A site that sets a helix beside an exposed strand poses a mixed chemical problem: a binder must cover greasy side chains while accommodating backbone hydrogen-bonding groups and charges of both signs. Here that site belongs to S-adenosylmethionine decarboxylase proenzyme, and the binder is an antibody Fv.

Target sequence: MKSLGRHIIAEFYDCNKEILDNVEAIEKSMKEAAYETGATLVNSSFHRFLPYGVSGVVVISESHLTIHTWPEYGYAAVDLFTCGDDVDPWKAFSYLKKILKSQRVHVVEHLRGKYDEIGIPENSPHKMEV

Starting design: VH: QVQLQESGPGLVKPSETLSLTCTVSGFSLKNLKVHWVRQAPGKGLEWLGVILIPDLDLYNTPFTSRLTISVDTSKNQFSLKLSSVTAADTAVYYCARQKDLALEHWGQGTLVTVSS VL: EIVLTQSPDFQSVTPKEKVTITCRASQSVSDYLHWYQQKPDQSPKLLIKHASELESGIPSRFSGSGSGTDFTLTINSLEAEDAATYYCQQGLLVSRTFGQGTKLEIK

Predicted structure:
């Protein structure tokens, strides 16, 4: 199947609650996770909620990486969208699993921008097989 | 050309550890998505786990306490270890390479029998 | 966990008949549903990926359809070599699951 990108959606369970509520640690970790993929950081934005939680996004030249944390439940929702073959999204999730100290990860992978659905011809020069 | 070949001990005693290897060729190391699947005699296919990169592996829930999957990229070898085996672990074990979210290439399988 | 239930479990079939096998998912898998054929003493073989995409080298008598929770594998004119066990598999979750299998035997 040919597509413009891959969207990986992950549930991080049983994370360290103190880390999940620390906006500085989450921002640092998400930027490093983006670096681990081989991607180029473009911009980022992070927000701390009361009484708990962090939400944030890292924009990379190939797309983006996002997080939202629920420290009260030890849970983080993370997603990464990438269009590039030179970006390895699994390195981001591996890094985050270590840093968040998550005991269990549940992962979904979607193909986004399927060529036949958006009208890109099968022999298009920008077709890439994964 | 993608090739996968399982090898293992054939016979394992109950309570011991089952160890298998899968030797691969013909695809890029950065696409290390190799799955393990088993099939008990006369039964259906059972997914065991996947290694996505050397430090990231996911297991079928019933196996999380007994199963270890690893890779040695210098040898193009994937390994499976299943501890504390019983007769219920008797099966043909397959490794399979993922492409396009499907299991496109399969090894020939190796039978492991758990018997005293 | 996503459970896949196939129907029927067994079917005795006559060559040249049209054969239909169904797979129902316990929750939506979009079109991330794949079909495999397994002949006796052989490894599984990918037939159809993404519900309806025929794998290269597979005869055109095989087709697949469906999305969401309900999927169908069709063999339009059964040949004797199609006697095998057929499995559906969801590929939405990284943690894959298979259906229990459908065995086709020649009458």
């Amino acid at each position: 199947m040919k597509s413009l990108g891959r969207h990986i959606i992950a549930e991080f369970y049983d994370c360290n609650k103190e880390i999940l509520d620390n906006v500085e640690a989450i921002e640092k970790s998400m930027k490093e996770a983006a670096y681990e993929t081989g991607a180029t950081l473009v911009n980022s934005s992070f927000h701390r909620f009361l009484p708990y939680g962090v939400s944030g996004v890292v924009v990379i030249s190939e797309s983006h990486l996002t997080i939202h944390t629920w420290p009260e439940y030890g849970y983080a929702a993370v997603d990464l969208f990438t269009c590039g073959d030179d970006v390895d999204p699994w390195k981001a999730f591996s890094y985050l699993k270590k840093i968040l100290k998550s005991q269990r990860v549940h992962v979904v992978e979607h193909l986004r921008g399927k060529y036949d659905e958006i009208g890109i011809p099968e022999n298009s020069p920008h077709k890439m097989e994964v | 050309q993608v090739q996968l070949q399982e090898s293992g001990p054939g016979l394992v005693k109950p309570s011991e550890t089952l160890s298998l290897t899968c030797t691969v060729s013909g695809f890029s190391l950065k696409n290390l998505k190799v799955h393990w699947v088993r099939q008990a005699p006369g039964k259906g296919l059972e997914w065991l786990g996947v290694i996505l990169i050397p430090d990231l592996d996911l297991y079928n829930t019933p196996f999380t306490s007994r199963l270890t999957i690893s890779v040695d990229t210098s040898k193009n070898q994937f390994s499976l270890k299943l501890s504390s085996v019983t007769a219920a672990d008797t099966a043909v074990y397959y490794c399979a390479r993922q492409k396009d979210l499907a299991l496109e290439h399969w090894g020939q399988g190796t039978l492991v029998t758990v018997s005293s | 966990e996503i459970v896949l239930t196939q129907s029927p479990d067994f079917q005795s079939v006559t060559p040249k008949e049209k054969v239909t096998i169904t797979c129902r998912a316990s929750q939506s898998v979009s079109d991330y549903l794949h079909w495999y054929q397994q002949k006796p003493d052989q490894s599984p073989k990918l037939l159809i990926k993404h519900a309806s995409e025929l794998e290269s080298g597979i005869p055109s008598r095989f087709s697949g359809s469906g999305s969401g929770t309900d999927f169908t594998l069709t063999i339009n004119s059964l040949e004797a070599e199609d006697a095998a066990t057929y499995y559906c598999q969801q590929g939405l979750l990284v943690s894959r699951t298979f259906g229990q299998g459908t065995k086709l035997e020649i009458k």

All structures and effects on binding are a computational model's estimates, plausible but unmeasured. H: and L: mark the binder's heavy and light chains, and target residues have no prefix. Numbering is sequential along each chain, not by an antibody scheme. Each trial starts from, and is compared with, the best design so far.

## Trial 1: H:K33Y

In CDR-H1, H:K33 lies against W90 and forms a salt bridge with E109, close to positively charged R6. Is predicted binding with H:K33Y tighter, looser or the same?

Prediction: Tighter, and the change is kept. Tyrosine gives up the salt bridge but still covers W90 and hydrogen-bonds to it and R6. Replacing charge repulsion with hydrogen bonds probably outweighs the loss.

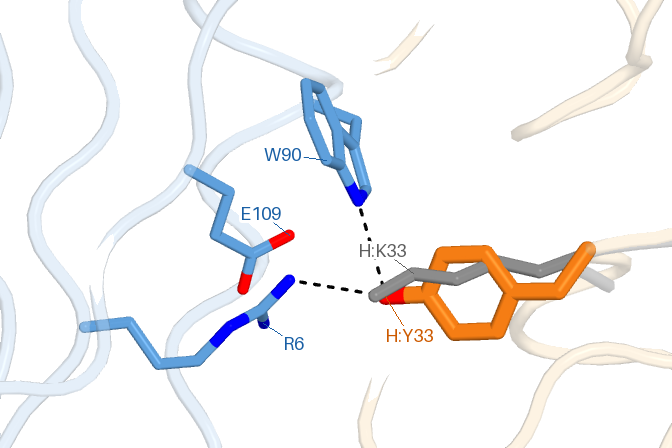
H:K33Y near R6, W90 and E109, with the old side chain gray, the new one orange and target residues blue. These views use one predicted model apiece and draw its polar contacts as dashes; the description keeps to bonds found in a majority of the models.

## Trial 2: L:V94G

In CDR-L3, L:V94 rests on V107, and their backbones share a hydrogen bond. If we swap in L:V94G, does the modelled hold differ?

Prediction: Yes, the binder loses much of its hold. No reliable bound structure emerges. Glycine removes side-chain packing and may leave the loop too flexible for backbone pairing.

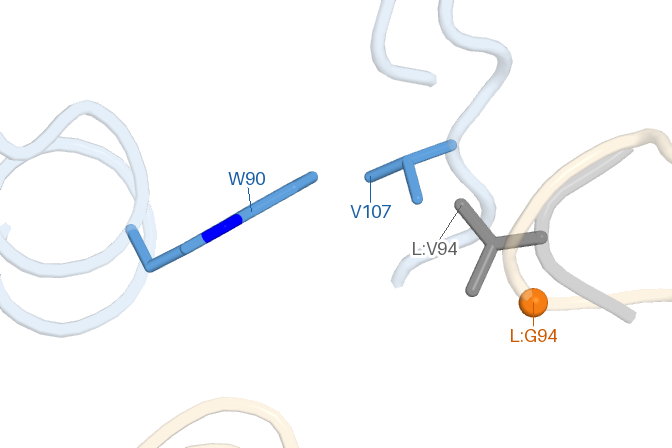
L:V94G with W90 and V107.

## Trial 3: L:S30Y

L:S30, in CDR-L1, makes no lasting target contact. Does L:S30Y weaken the predicted interaction?

Prediction: No, it tightens, and the change is kept. The ring lies against H110, probably burying more surface. Elsewhere, H:D55 gains a salt bridge with K98, H:L56 meets F93 and L:V94 meets W90, while H:L58 eases off V107.

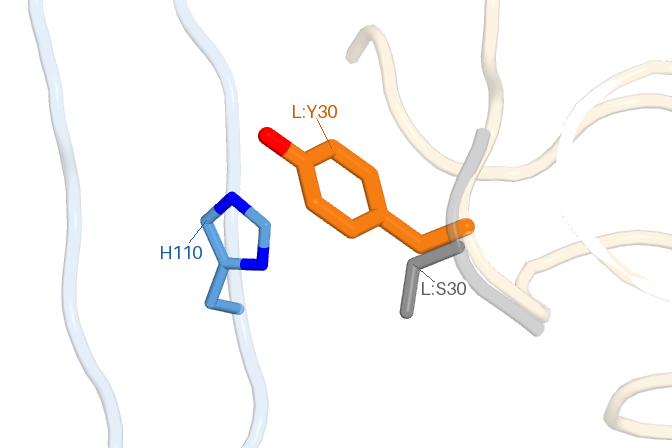
L:S30Y with H110.

## Trial 4: L:V94F

L:V94 now touches both W90 and V107. What is the verdict on L:V94F: tighter, looser or unchanged predicted binding?

Prediction: Looser. Phenylalanine keeps valine's contacts, but the backbone bond from L:L92 to E109 disappears, as do the K98 salt bridge and F93 contact. The larger ring may push the binder out of position.

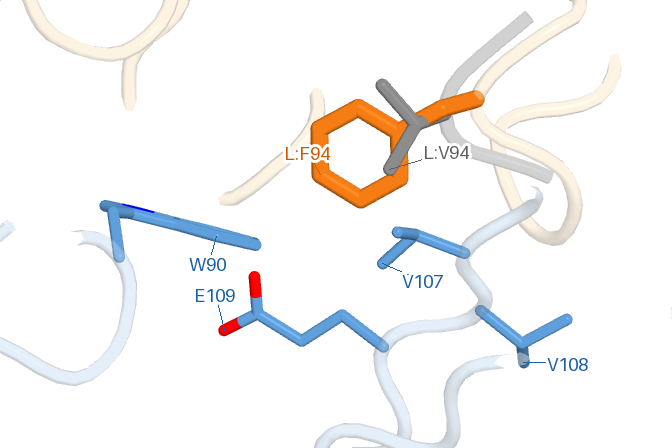
L:V94F with W90, V107, V108 and E109.

## Trial 5: H:L58Y

H:L58, in CDR-H2, only grazes V105 and V107. With H:L58Y, is the binder expected to hold on differently?

Prediction: Yes, far less well. Tyrosine settles against V105, but H:L56 leaves F93 and L:V94 leaves W90. Making room for the ring seems to cost its neighbours their fit.

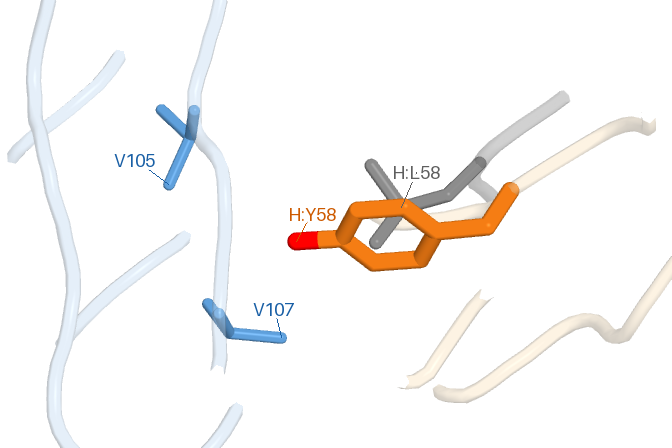
H:L58Y with V105 and V107.

## Trial 6: H:I53Y

H:I53, in CDR-H2, sits against W90 and K91 on the helix. Does H:I53Y weaken the computed interaction?

Prediction: Yes, it weakens. Tyrosine keeps both contacts and adds S94, yet H:L56 loses F93 and L:V94 loses W90. Extra bulk may alter how the loop meets the helix.

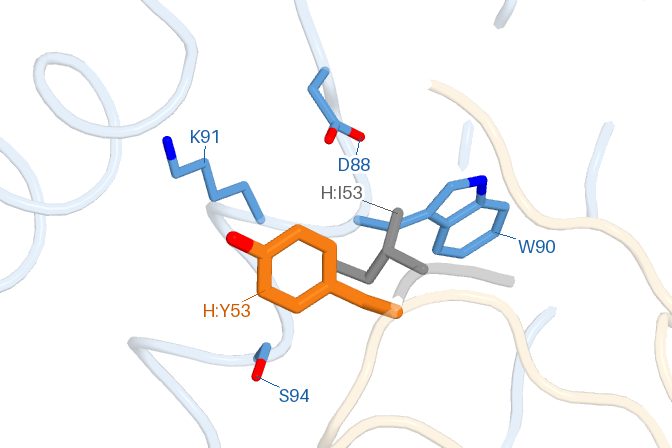
H:I53Y with W90, K91 and S94.

## Trial 7: H:L58P

H:L58 remains in light contact with V105 and V107. Give a verdict on H:L58P: is modelled binding tighter, looser or the same?

Prediction: Much looser. The binder cannot be placed with confidence. Proline restricts the backbone and lacks an amide hydrogen, so it may distort CDR-H2.

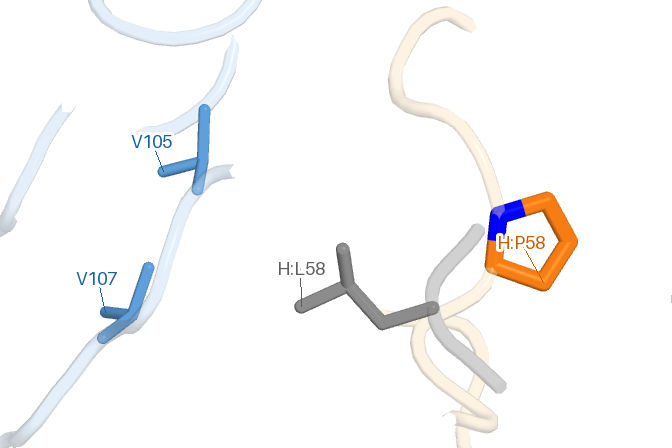
H:L58P with V105 and V107.

## Trial 8: H:N31H

H:N31, in CDR-H1, brushes R6 and D88. Does swapping in H:N31H alter the predicted hold?

Prediction: Not really; it is about the same, and asparagine stays. Histidine rests on D88, and H:Y33 gains a hydrogen bond to E109. These gains may only repay the cost of taking polar groups out of water.

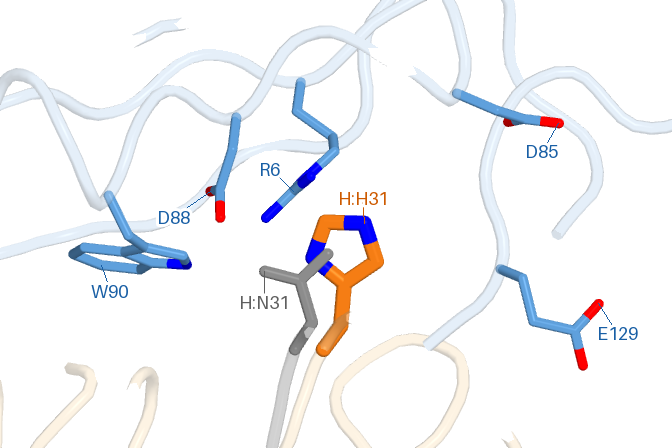
H:N31H with R6, D88 and W90.

## Trial 9: H:L101D

H:L101, in CDR-H3, lies across E109 and L111. Is H:L101D expected to weaken the interaction?

Prediction: Yes, greatly. Aspartate finds no stable partner, and H:D100 loses its hydrogen bond to the M1 backbone, although H:L58 and L:L93 gain strand contacts. Lost nonpolar packing and a negative charge near E109 are the likely causes.

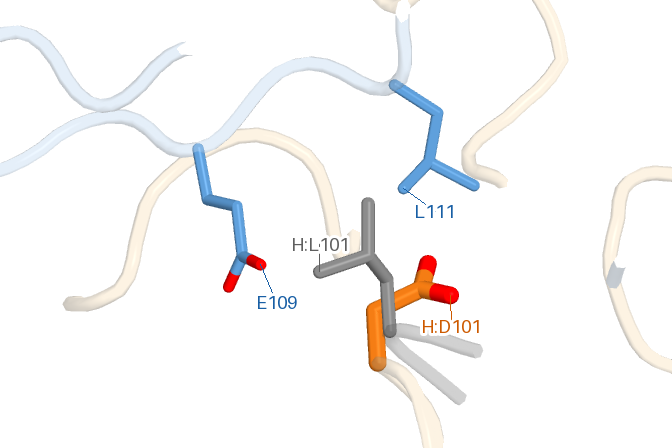
H:L101D with E109 and L111.

## Trial 10: H:L52Y

H:L52, in CDR-H2, presses against W90. Does H:L52Y make computed binding tighter, looser or no different?

Prediction: Far looser. Tyrosine still touches W90, but the hydrogen bond from H:Y33 to R6, the K98 salt bridge and the F93 contact all go. The space beside W90 is probably too small for this ring.

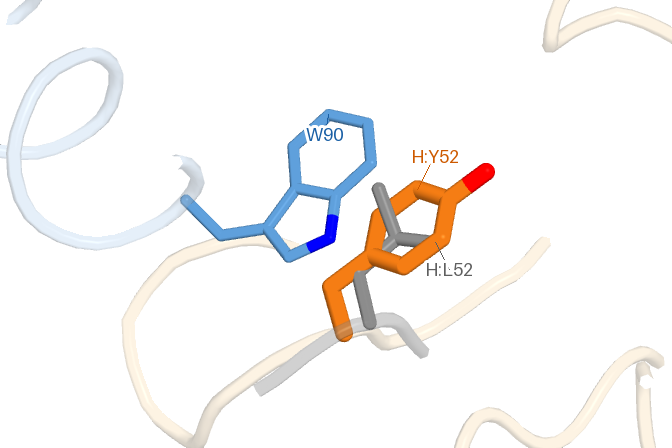
H:L52Y with W90.

## Trial 11: H:D55Y

H:D55, in CDR-H2, pairs its negative charge with K98. If we substitute H:D55Y, does the modelled grip differ?

Prediction: Yes, it loosens sharply. Tyrosine loses the salt bridge, touches W90 and K91, and has a backbone hydrogen bond to S94. H:I53 loses W90 and K91, and H:L56 loses F93, suggesting that the ring displaces existing packing.

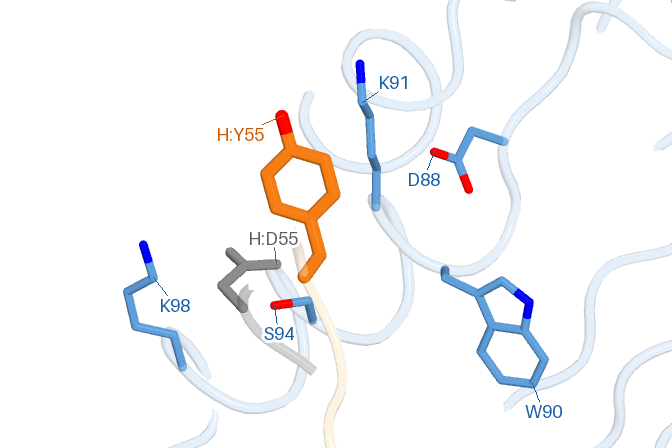
H:D55Y with W90, K91, S94 and K98.

## Trial 12: H:D55L

The best design so far retains the salt bridge between H:D55 and K98. Does H:D55L weaken the predicted interaction?

Prediction: Yes, by a wide margin. There is no dependable bound structure to inspect. Leucine is nearer aspartate in size than tyrosine is, so the two results together suggest that the charge matters.

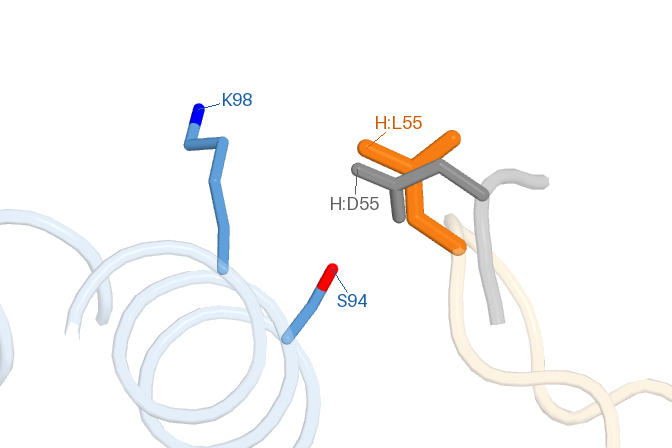
H:D55L with S94 and K98.

## Trial 13: H:Y33G

H:Y33 covers W90 and hydrogen-bonds to it and R6. What is the verdict on H:Y33G: tighter, looser or equal predicted binding?

Prediction: Looser. Glycine makes no persistent target contact. This suggests that tyrosine contributes through its own interactions, beyond removing lysine's charge.

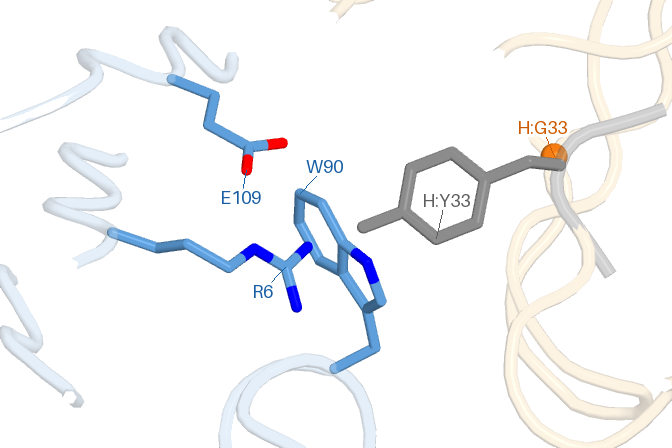
H:Y33G with R6, W90 and E109.

## Trial 14: H:L58S

H:L58 just skims V105 and V107. With H:L58S swapped in, is the computed hold any different?

Prediction: Yes, much of it is lost. The model settles on no trustworthy arrangement. Leucine's slight target contacts do not explain why all three replacements fare so poorly; it may support the binder's own loops.

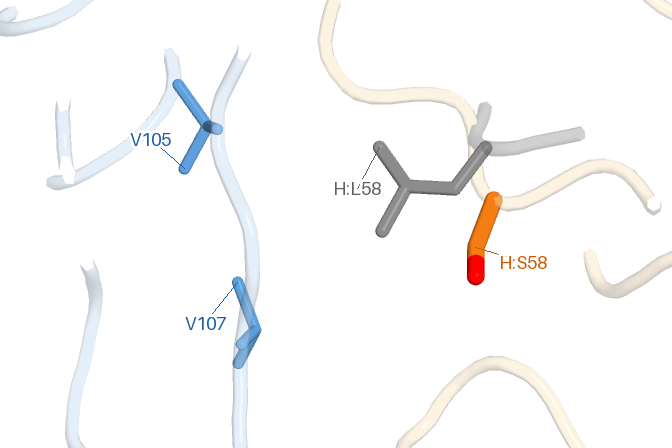
H:L58S with V105 and V107.

## Trial 15: H:Q98E

H:Q98, in CDR-H3, scarcely reaches E109. Does H:Q98E weaken the modelled interaction?

Prediction: Yes, it does. Glutamate has nearly the same shape but puts a negative charge beside E109, making repulsion the likely reason.

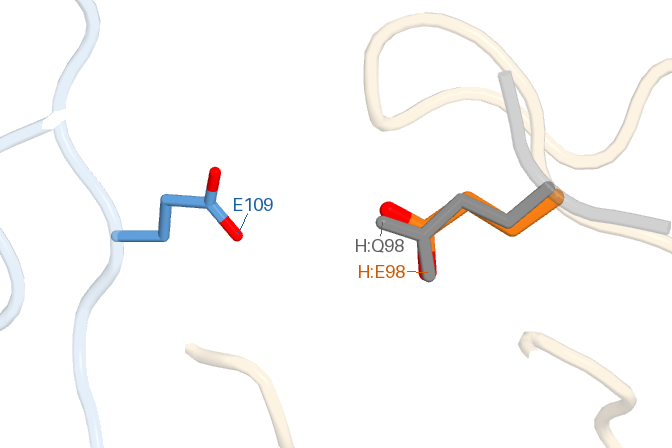
H:Q98E with E109.

## Trial 16: L:L93A

L:L93, in CDR-L3, leans on H106. Is predicted binding with L:L93A tighter, looser or the same?

Prediction: Tighter, and the change is kept. Alanine only brushes H106, V107 and V108, so contacts do not explain the gain. A smaller side chain may let the loop lie more easily along the strand.

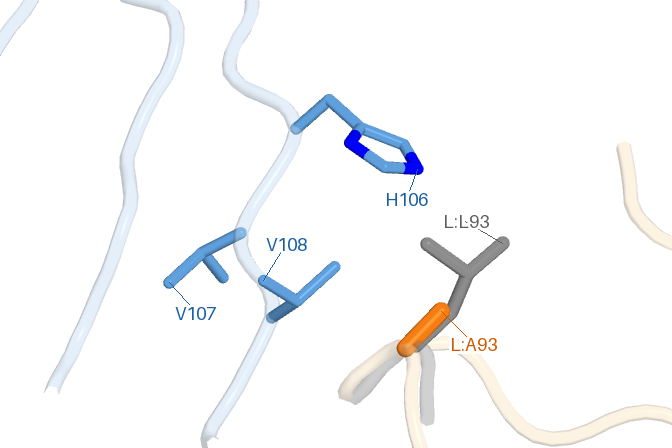
L:L93A with H106, V107 and V108.

## Trial 17: L:A93K

L:A93 lightly touches H106, V107 and V108. If we swap in L:A93K, does the expected hold differ?

Prediction: Yes, the binder loses hold. Lysine merely grazes V107 and V108. H:L58 regains V107, but H:L56 leaves F93 and L:V94 leaves W90. Like leucine, this longer side chain may hinder the loop's fit.

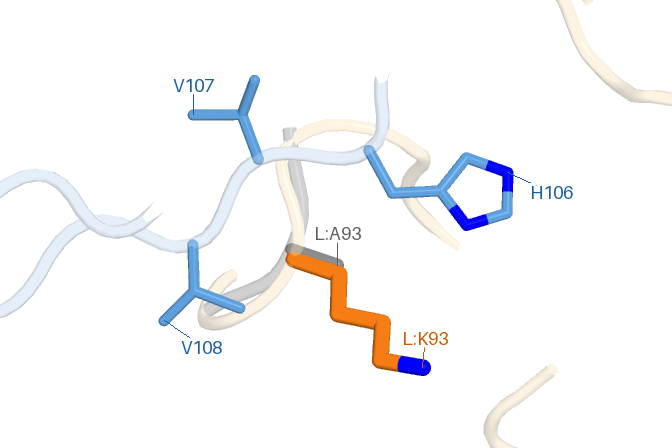
L:A93K with H106, V107 and V108.

## What this target wants

The best design overall comes from trial 16 and carries H:K33Y, L:S30Y and L:L93A. It is predicted to bind far better than the start, with a confidently modelled interface.

Final design: VH: QVQLQESGPGLVKPSETLSLTCTVSGFSLKNLYVHWVRQAPGKGLEWLGVILIPDLDLYNTPFTSRLTISVDTSKNQFSLKLSSVTAADTAVYYCARQKDLALEHWGQGTLVTVSS VL: EIVLTQSPDFQSVTPKEKVTITCRASQSVYDYLHWYQQKPDQSPKLLIKHASELESGIPSRFSGSGSGTDFTLTINSLEAEDAATYYCQQGLAVSRTFGQGTKLEIK

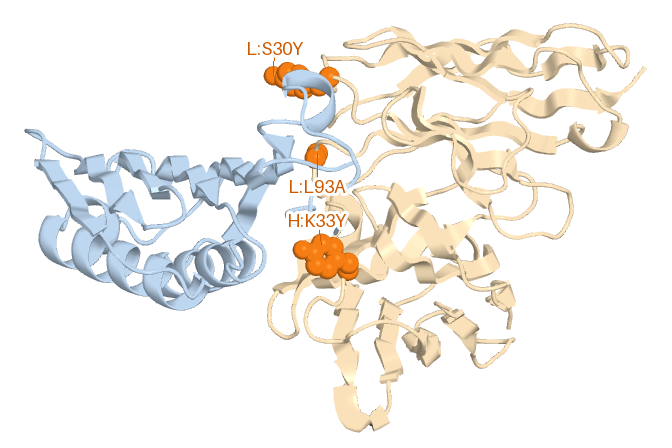
The final complex, with the target pale blue, the binder pale orange and side chains that differ from the start as orange spheres.

On the helix, the predictions favor surrounding W90 with medium-sized aliphatic side chains: H:L52, H:I53, H:L56 and L:V94. Tyrosine at H:33 adds packing and hydrogen bonds, and aspartate at H:55 complements K98.

Along the strand, they favor backbone pairing from L:L92 to E109 and from L:V94 to V107, with a small alanine between them. Tyrosines at L:30 and L:32 cover H110, and leucine at H:101 covers E109 and L111. H:58 prefers leucine despite little target contact. L:D31 pairs with K114, and H:D100 and L:H50 meet M1, though no trial varies these positions.

The predictions argue against aromatic bulk at H:52, H:53, H:55, H:58 and L:94, glycine at H:33 or L:94, losing the charge at H:55, and adding acids near E109. They favor a new contact only when the rest of the interface largely keeps its fit.